A cysteine in a short loop marks the site considered here, on the probable chemoreceptor glutamine deamidase CheD. The binder facing it is a helical miniprotein of 80 residues. Every structure and binding outcome below is a model's prediction, and none has been measured.

The target sequence: MEYKEIKIGIGDCNIAKPPDRLITIGLGSCIGIALFDKHSKVGGLAHIMLPDSSKFSKITNELKFADLAIPTLVSQMKNAGAKEKFLRAKIAGGASMFTFSDKSMNMDIGDRNAKAVKEILQKLSIPIDSEDTGGNKGRTVIFDTVTGILYVKTIGEGIKEI

The starting binder: QSFVEQLLKALEEKGDDASPETLEDVIDESFDKEKDRYQDEVSEKSLREYALFQKLYFALEDNPNINAKSLVAIVKAFMQ

In silico complex, binder last:
């Protein structure tokens, strides 16, 4: 099978159609969000770092924030032929990457990101078909627009299909 | 660790009366220098460093009047 892997960096998003794949690496406490319209075969992937842009006075990269990246990705997918009512999501990431000796400093960054992503998707009426969040290991995800499968490669573990 | 030491020094140099916006600028500049490496490298070290930046940003988000001393404490805890 001939395909391109389209790499999504931190605070970035992009779309693809069959036979291409979308990949993002370095999902520690970040969330990878795959969206897919199986009818148009338009897929999308975003890599967010922070939940909420409204808390910052200065925004140098809008797409690192879930509240801006998800609507932007939906808009890009619609411009490519997707219909919002057909979008479904798969998400991965949100790990806890290190522990402070001061227990109060160990607020779960990954959990806060995952909760924000789910809230935004729910508000947009985009169902989440599968999820691989939490834990304490980094992940790489690959979204295959041919099959709609999200492959999740967790450091030190095998590959999962979700 | 030299990048983390540089970040620590930059925060300390701003002093306790630096505004949260000034401290955010220091963190942004430091993150921008390193983010390409995080996009190309998948290691426990790089993911821990990336999580340090996320923790600093969450501290800014949670504490609108945060001072340099609080951010320095986070970086020092990471270095332990």
């Amino acid at each position: 099978m001939e395909y391109k892997e389209i790499k999504i960096g931190i605070g970035d998003c992009n779309i693809a159609k069959p036979p291409d794949r979308l990949i993002t690496i370095g999902l520690g406490s970040c969330i990878g969000i795959a969206l897919f319209d199986k009818h148009s075969k338009v897929g999308g992937l975003a890599h967010i770092m922070l939940p909420d842009s409204s808390k910052f006075s200065k925004i140098t990269n809008e797409l690192k924030f879930a509240d801006l990246a998800i609507p932007t990705l939906v808009s890009q997918m619609k411009n490519a032929g997707a219909k919002e009512k057909f979008l479904r999501a798969k998400i991965a990431g949100g790990a806890s990457m290190f522990t402070f000796s001061d227990k109060s400093m160990n607020m779960d960054i990954g959990d806060r990101n995952a909760k924000a992503v789910k809230e935004i998707l729910q508000k947009l009426s985009i169902p989440i078909d599968s999820e691989d969040t939490g834990g304490n290991k980094g992940r790489t995800v690959i979204f295959d627009t041919v099959t709609g499968i999200l492959y999740v490669k967790t450091i030190g573990e095998g590959i999962k299909e979700i | 660790q030299s990048f983390v030491e540089q970040l620590l020094k930059a925060l300390e140099e701003k002093g306790d009366d630096a505004s949260p916006e000034t401290l955010e600028d220091v963190i942004d500049e430091s993150f921008d220098k390193e983010k390409d490496r995080y996009q190309d490298e998948v290691s426990e070290k790089s993911l821990r460093e990336y999580a340090l930046f996320q923790k600093l940003y969450f501290a800014l988000e949670d504490n609108p009047n945060i001072n340099a001393k609080s951010l320095v404490a986070i970086v020092k805890a990471f270095m332990q």

Each design is compared with the parent sequence, meaning the best one so far, and all replacements are in the binder.

We begin with V to E at position 42, a loop valine resting against the target's I25 and I155. Predicted binding is essentially unchanged, and the parent stays. The glutamate keeps I25, loses I155 and hydrogen bonds to the target's T140, so a polar contact may offset a hydrophobic one.

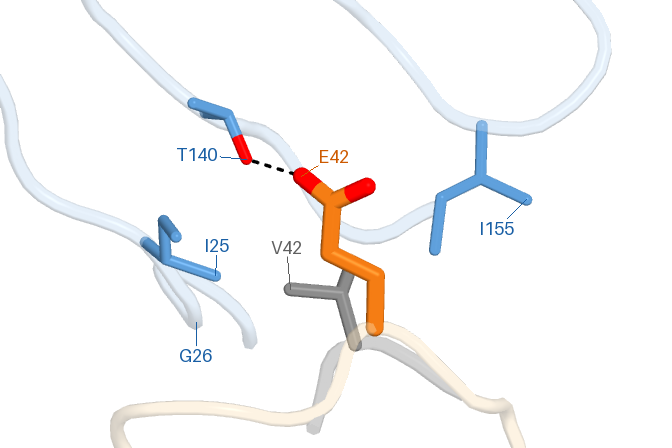
V to E at position 42 near I25, T140 and I155, with the old side chain gray, the new one orange and target residues blue. Each close-up shows one of several predicted models, with close polar atoms joined by dashes; the discussion ignores those that don't recur across predictions.

Next is F to L at position 58 in helix 3, where the ring lies against the target's L50, P51, I109 and R112. The calculation shows no real preference, so phenylalanine remains. Leucine reaches the same residues, suggesting that this patch does not require a ring.

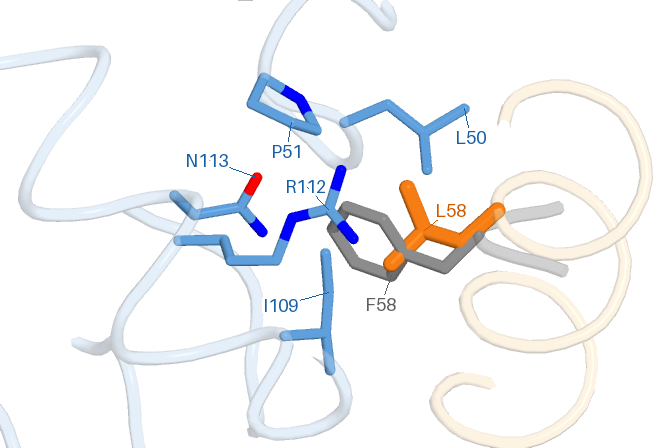
F to L at position 58, with target L50, P51, I109 and R112.

Its neighbor is changed by Y to M at position 57. This tyrosine touches the target's M49, L50 and F56. The design is predicted to bind better and becomes the parent. Methionine keeps L50 and F56 but gives up M49, while the binder's R48 gains the target's M97. A flexible hydrophobic chain may fit more easily here, though the contacts alone do not explain the gain.

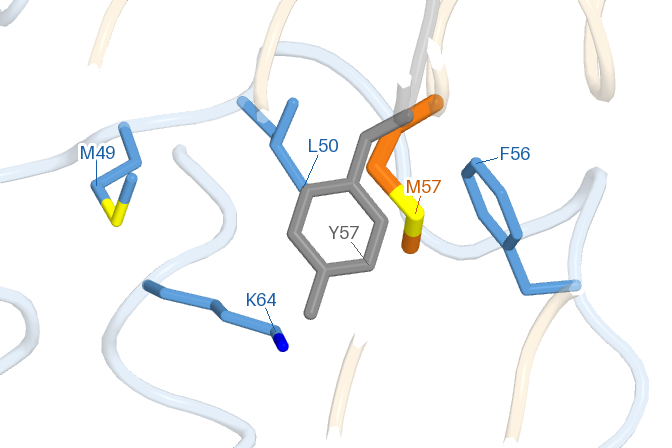
Y to M at position 57, with target M49, L50 and F56.

Now take D to N at position 40, a loop aspartate that forms a salt bridge with the target's K7. Expected affinity holds steady, and the replacement is not kept. Asparagine hydrogen bonds to the same lysine, so the charge appears dispensable.

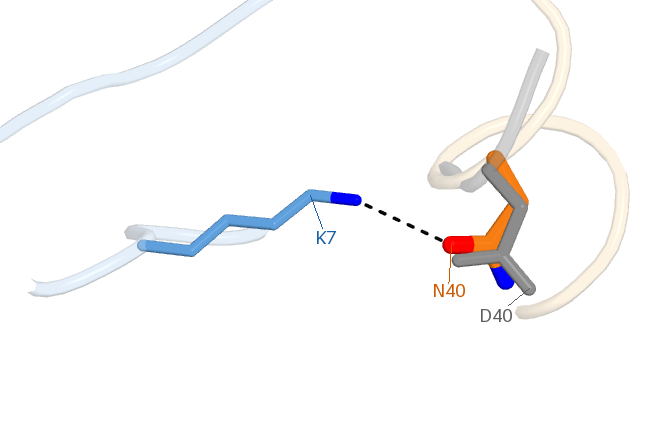
D to N at position 40, with target K7.

Consider A to D at position 51, where a helix 3 alanine sits against the target's M97 and F98. Predicted binding is about the same, leaving the parent in place. Aspartate retains both neighbors and hydrogen bonds to the target's S29 side chain and the backbones of S29 and M97. These bonds may only repay the cost of stripping water from a charge.

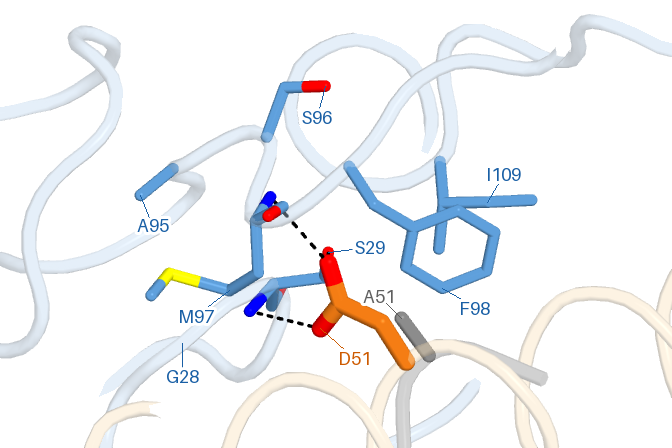
A to D at position 51, with target S29, M97 and F98.

The following design combines L to I at position 47 with Q to K at position 54, both in helix 3. The leucine covers the target's G26, G28 and M97. The glutamine nestles among S29, M49, L50 and I109 and hydrogen bonds to the M49 backbone. The pair is strongly disfavored by the calculation and is dropped. The model cannot place this binder reliably, so its contacts are unknown. A charge in the glutamine's enclosed spot or altered branching against the glycines could be responsible.

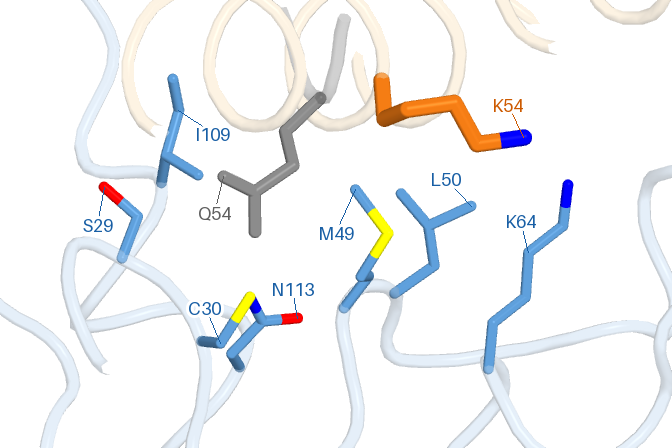
Q to K at position 54, laid onto the parent's pose, with target S29, M49, L50 and I109.

In helix 4 we have F to Y at position 78, whose ring meets the target's F98. The calculation treats the two about equally, and phenylalanine stays. Tyrosine preserves the ring contact, and its hydroxyl seems to add little.

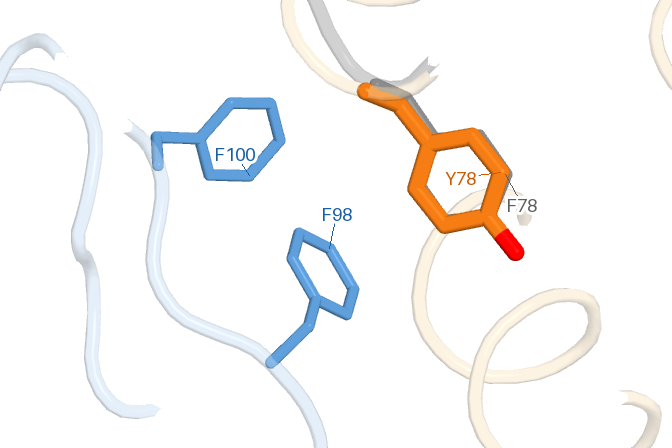
F to Y at position 78, with target F98 and F100.

Q to N at position 39 comes together with A to E at position 77. The loop glutamine touches the target's G9 and hydrogen bonds through its backbone to K7, while the helix 4 alanine contacts F100 and M105. Predicted binding is stronger, and both replacements enter the parent. N39 keeps the K7 bond and adds one to the target's I10 backbone. E77 stays against F100 and hydrogen bonds to the side chain and backbone of S101, and the binder's K55 gains a salt bridge with the target's D102. These polar links plausibly help, but neither replacement can be credited alone.

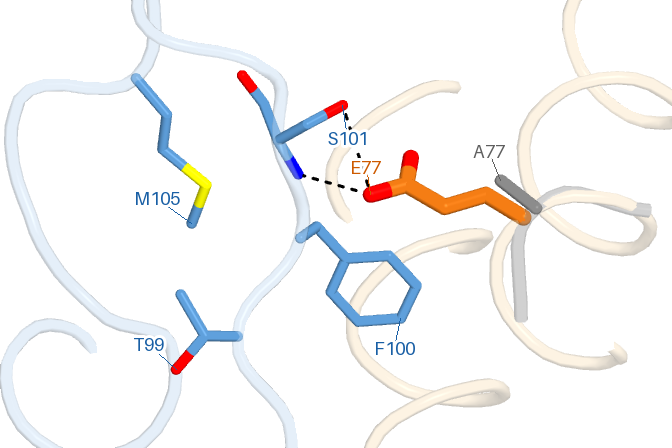
A to E at position 77, with target F100, S101 and M105.

Another design pairs D to P at position 28 with Y to F at position 50. The helix 2 aspartate forms a salt bridge with the target's K64, and the helix 3 tyrosine lies on I10 and M49. Predicted binding is much weaker, so the parent is retained. The binder shifts on the target: P28 only grazes T60 and K64, while F50 keeps the tyrosine's partners and adds C30. Proline removes the salt bridge and tends to distort helices, making it the likelier cause, although the two are not tested separately.

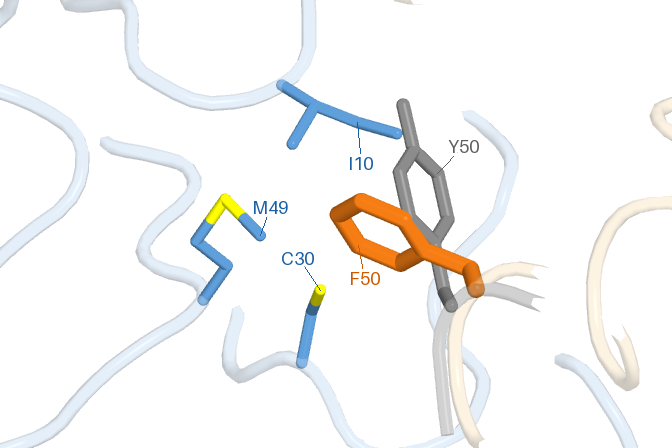
Y to F at position 50, with target I10, C30 and M49.

Three replacements now arrive together: Y to T at position 38, D to N at position 40 and F to L at position 58. The tyrosine only brushes the target's I10, the aspartate pairs with K7, and the phenylalanine contacts L50, P51, M105, I109 and R112. The combination is favored by the calculation and becomes the parent. T38 has no lasting target contact, N40 leaves K7 and grazes I25, and L58 keeps all but M105. Elsewhere, the binder's F31 gains the target's M49 and K64, and V42 gains G26. The replacements at 40 and 58 were each neutral in earlier parents, so position 38 or the combination may let the binder seat better.

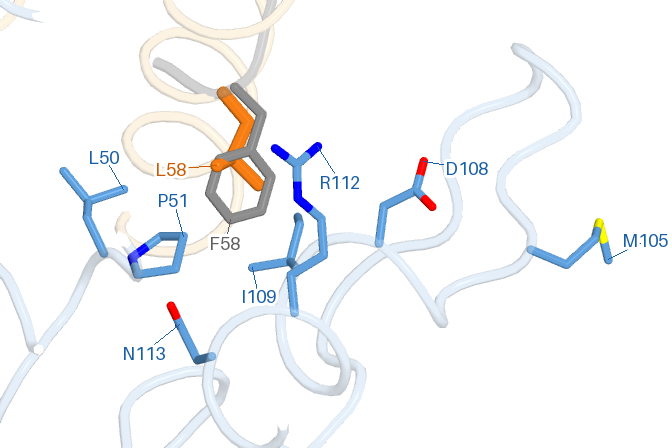
F to L at position 58, with target L50, P51, M105, I109 and R112.

We return to F to Y at position 78, where the ring now touches both F98 and F100 of the target. Predicted affinity again scarcely moves, and the parent stands. Tyrosine holds both contacts, as might be expected of a similar ring.

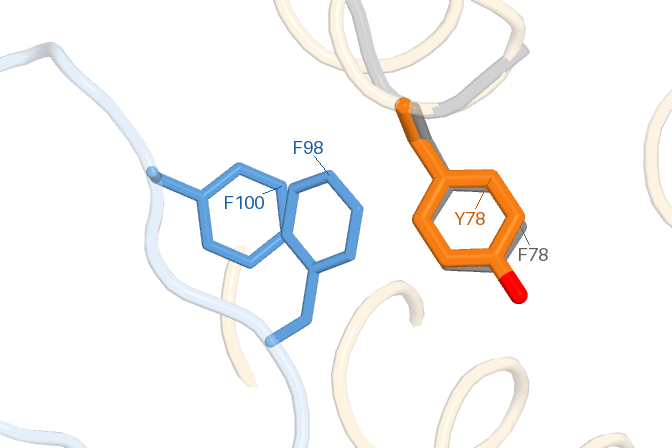
F to Y at position 78, with target F98 and F100.

The same phenylalanine, against the same target rings, is next changed by F to L at position 78. This is expected to reduce affinity and is not carried forward. Leucine reaches F98 but not F100, and the binder's L52 and K55 also lose F100. Since tyrosine is tolerated, the likely requirement is a broad aromatic surface that spans both rings.

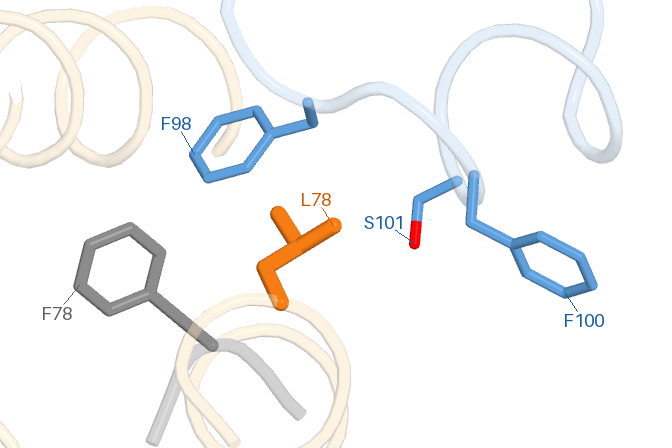
F to L at position 78, with target F98, F100 and S101.

Back in helix 3, R to Y at position 48 accompanies F to Y at position 53. The arginine has only a glancing contact with the target's M97, and the phenylalanine rests on M49 and L50. The design is predicted to bind about as well as the parent, which remains. Y48 lies against M97 and F98, and Y53 keeps its neighbors while hydrogen bonding to the target's K64. The contacts do not explain why these additions bring no gain.

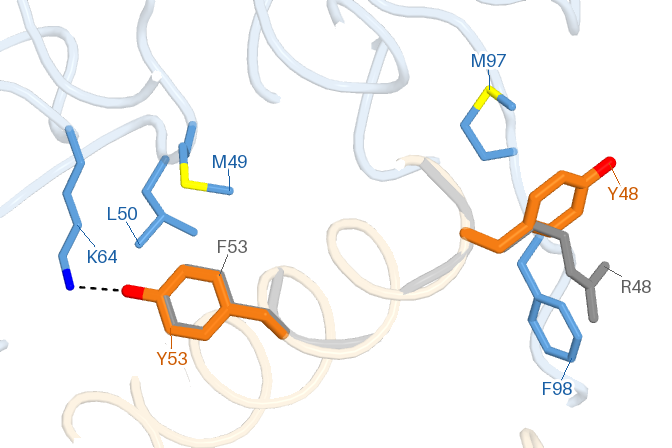
R to Y at position 48 and F to Y at position 53, with target M49, L50, K64, M97 and F98.

In helix 2 comes E to Q at position 24, a glutamate lying against the target's F56. The replacement is expected to enhance affinity and joins the parent. Glutamine keeps F56 and hydrogen bonds to the backbone of the target's K58. An amide can donate a hydrogen bond where a carboxylate cannot, and a neutral group may also sit more comfortably beside the ring.

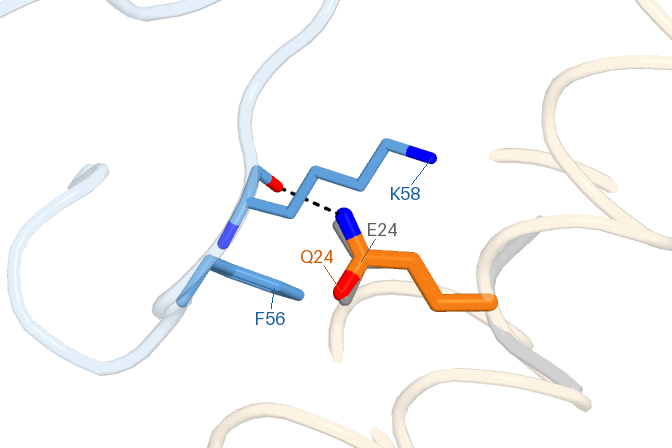
E to Q at position 24, with target F56 and K58.

Consider Q to R at position 54. The glutamine still sits among the target's S29, M49, L50 and I109, bonded to the M49 backbone. The design is predicted to bind far worse and is set aside. Arginine keeps that bond and adds others to N113 and the I109 backbone, but loses its packing against M49 and L50. The binder's F31 and L47 also lose contacts. A long, charged side chain probably fits this spot poorly, which would also agree with the earlier lysine design.

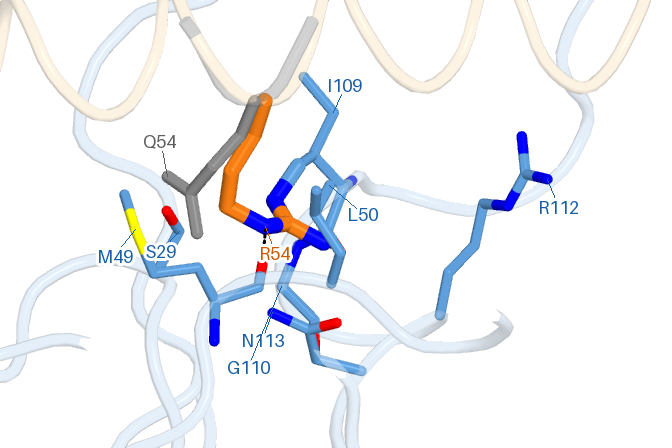
Q to R at position 54, with target S29, M49, L50, I109 and N113.

The best design overall carries Q24, T38, N39, N40, M57, L58 and E77. Its interface is modelled with confidence, and its predicted binding is far stronger than that of the start.

Its sequence: QSFVEQLLKALEEKGDDASPETLQDVIDESFDKEKDRTNNEVSEKSLREYALFQKLMLALEDNPNINAKSLVAIVKEFMQ

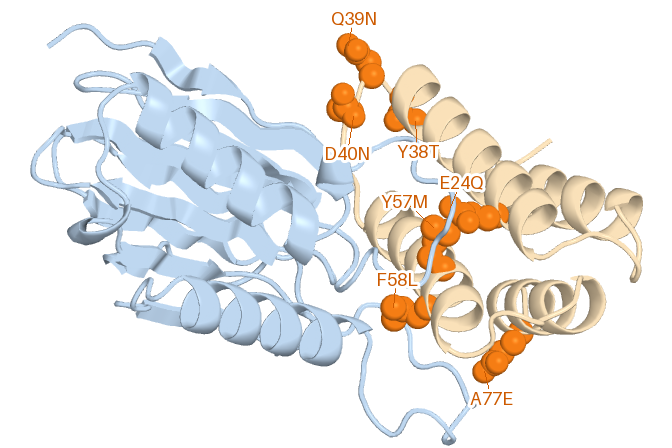
The final complex, with the target pale blue, the binder pale orange and side chains that differ from the start as orange spheres.

For this target, the predictions favor an interface built on helix 3. The binder's Q54 supplies a neutral amide to the target's M49 backbone, while L47, Y50 and F53 cover the surrounding nonpolar surface. Methionine suits position 57 against the target's L50 and F56, and either leucine or phenylalanine serves at 58. In helix 4, position 78 calls for an aromatic ring against the target's F98 and F100.

Around this core, the predictions favor glutamine at position 24. The best model also pairs the binder's E77 with the target's S101, D25 with K58, D28 and D32 with K64, and E61 and D62 with R112, though these links are not tested individually. The calculations argue against arginine at 54 and leucine at 78 and, less certainly, against lysine at 54 and proline at 28. As positions 51 and 54 show, added hydrogen bonds alone do not ensure stronger predicted binding.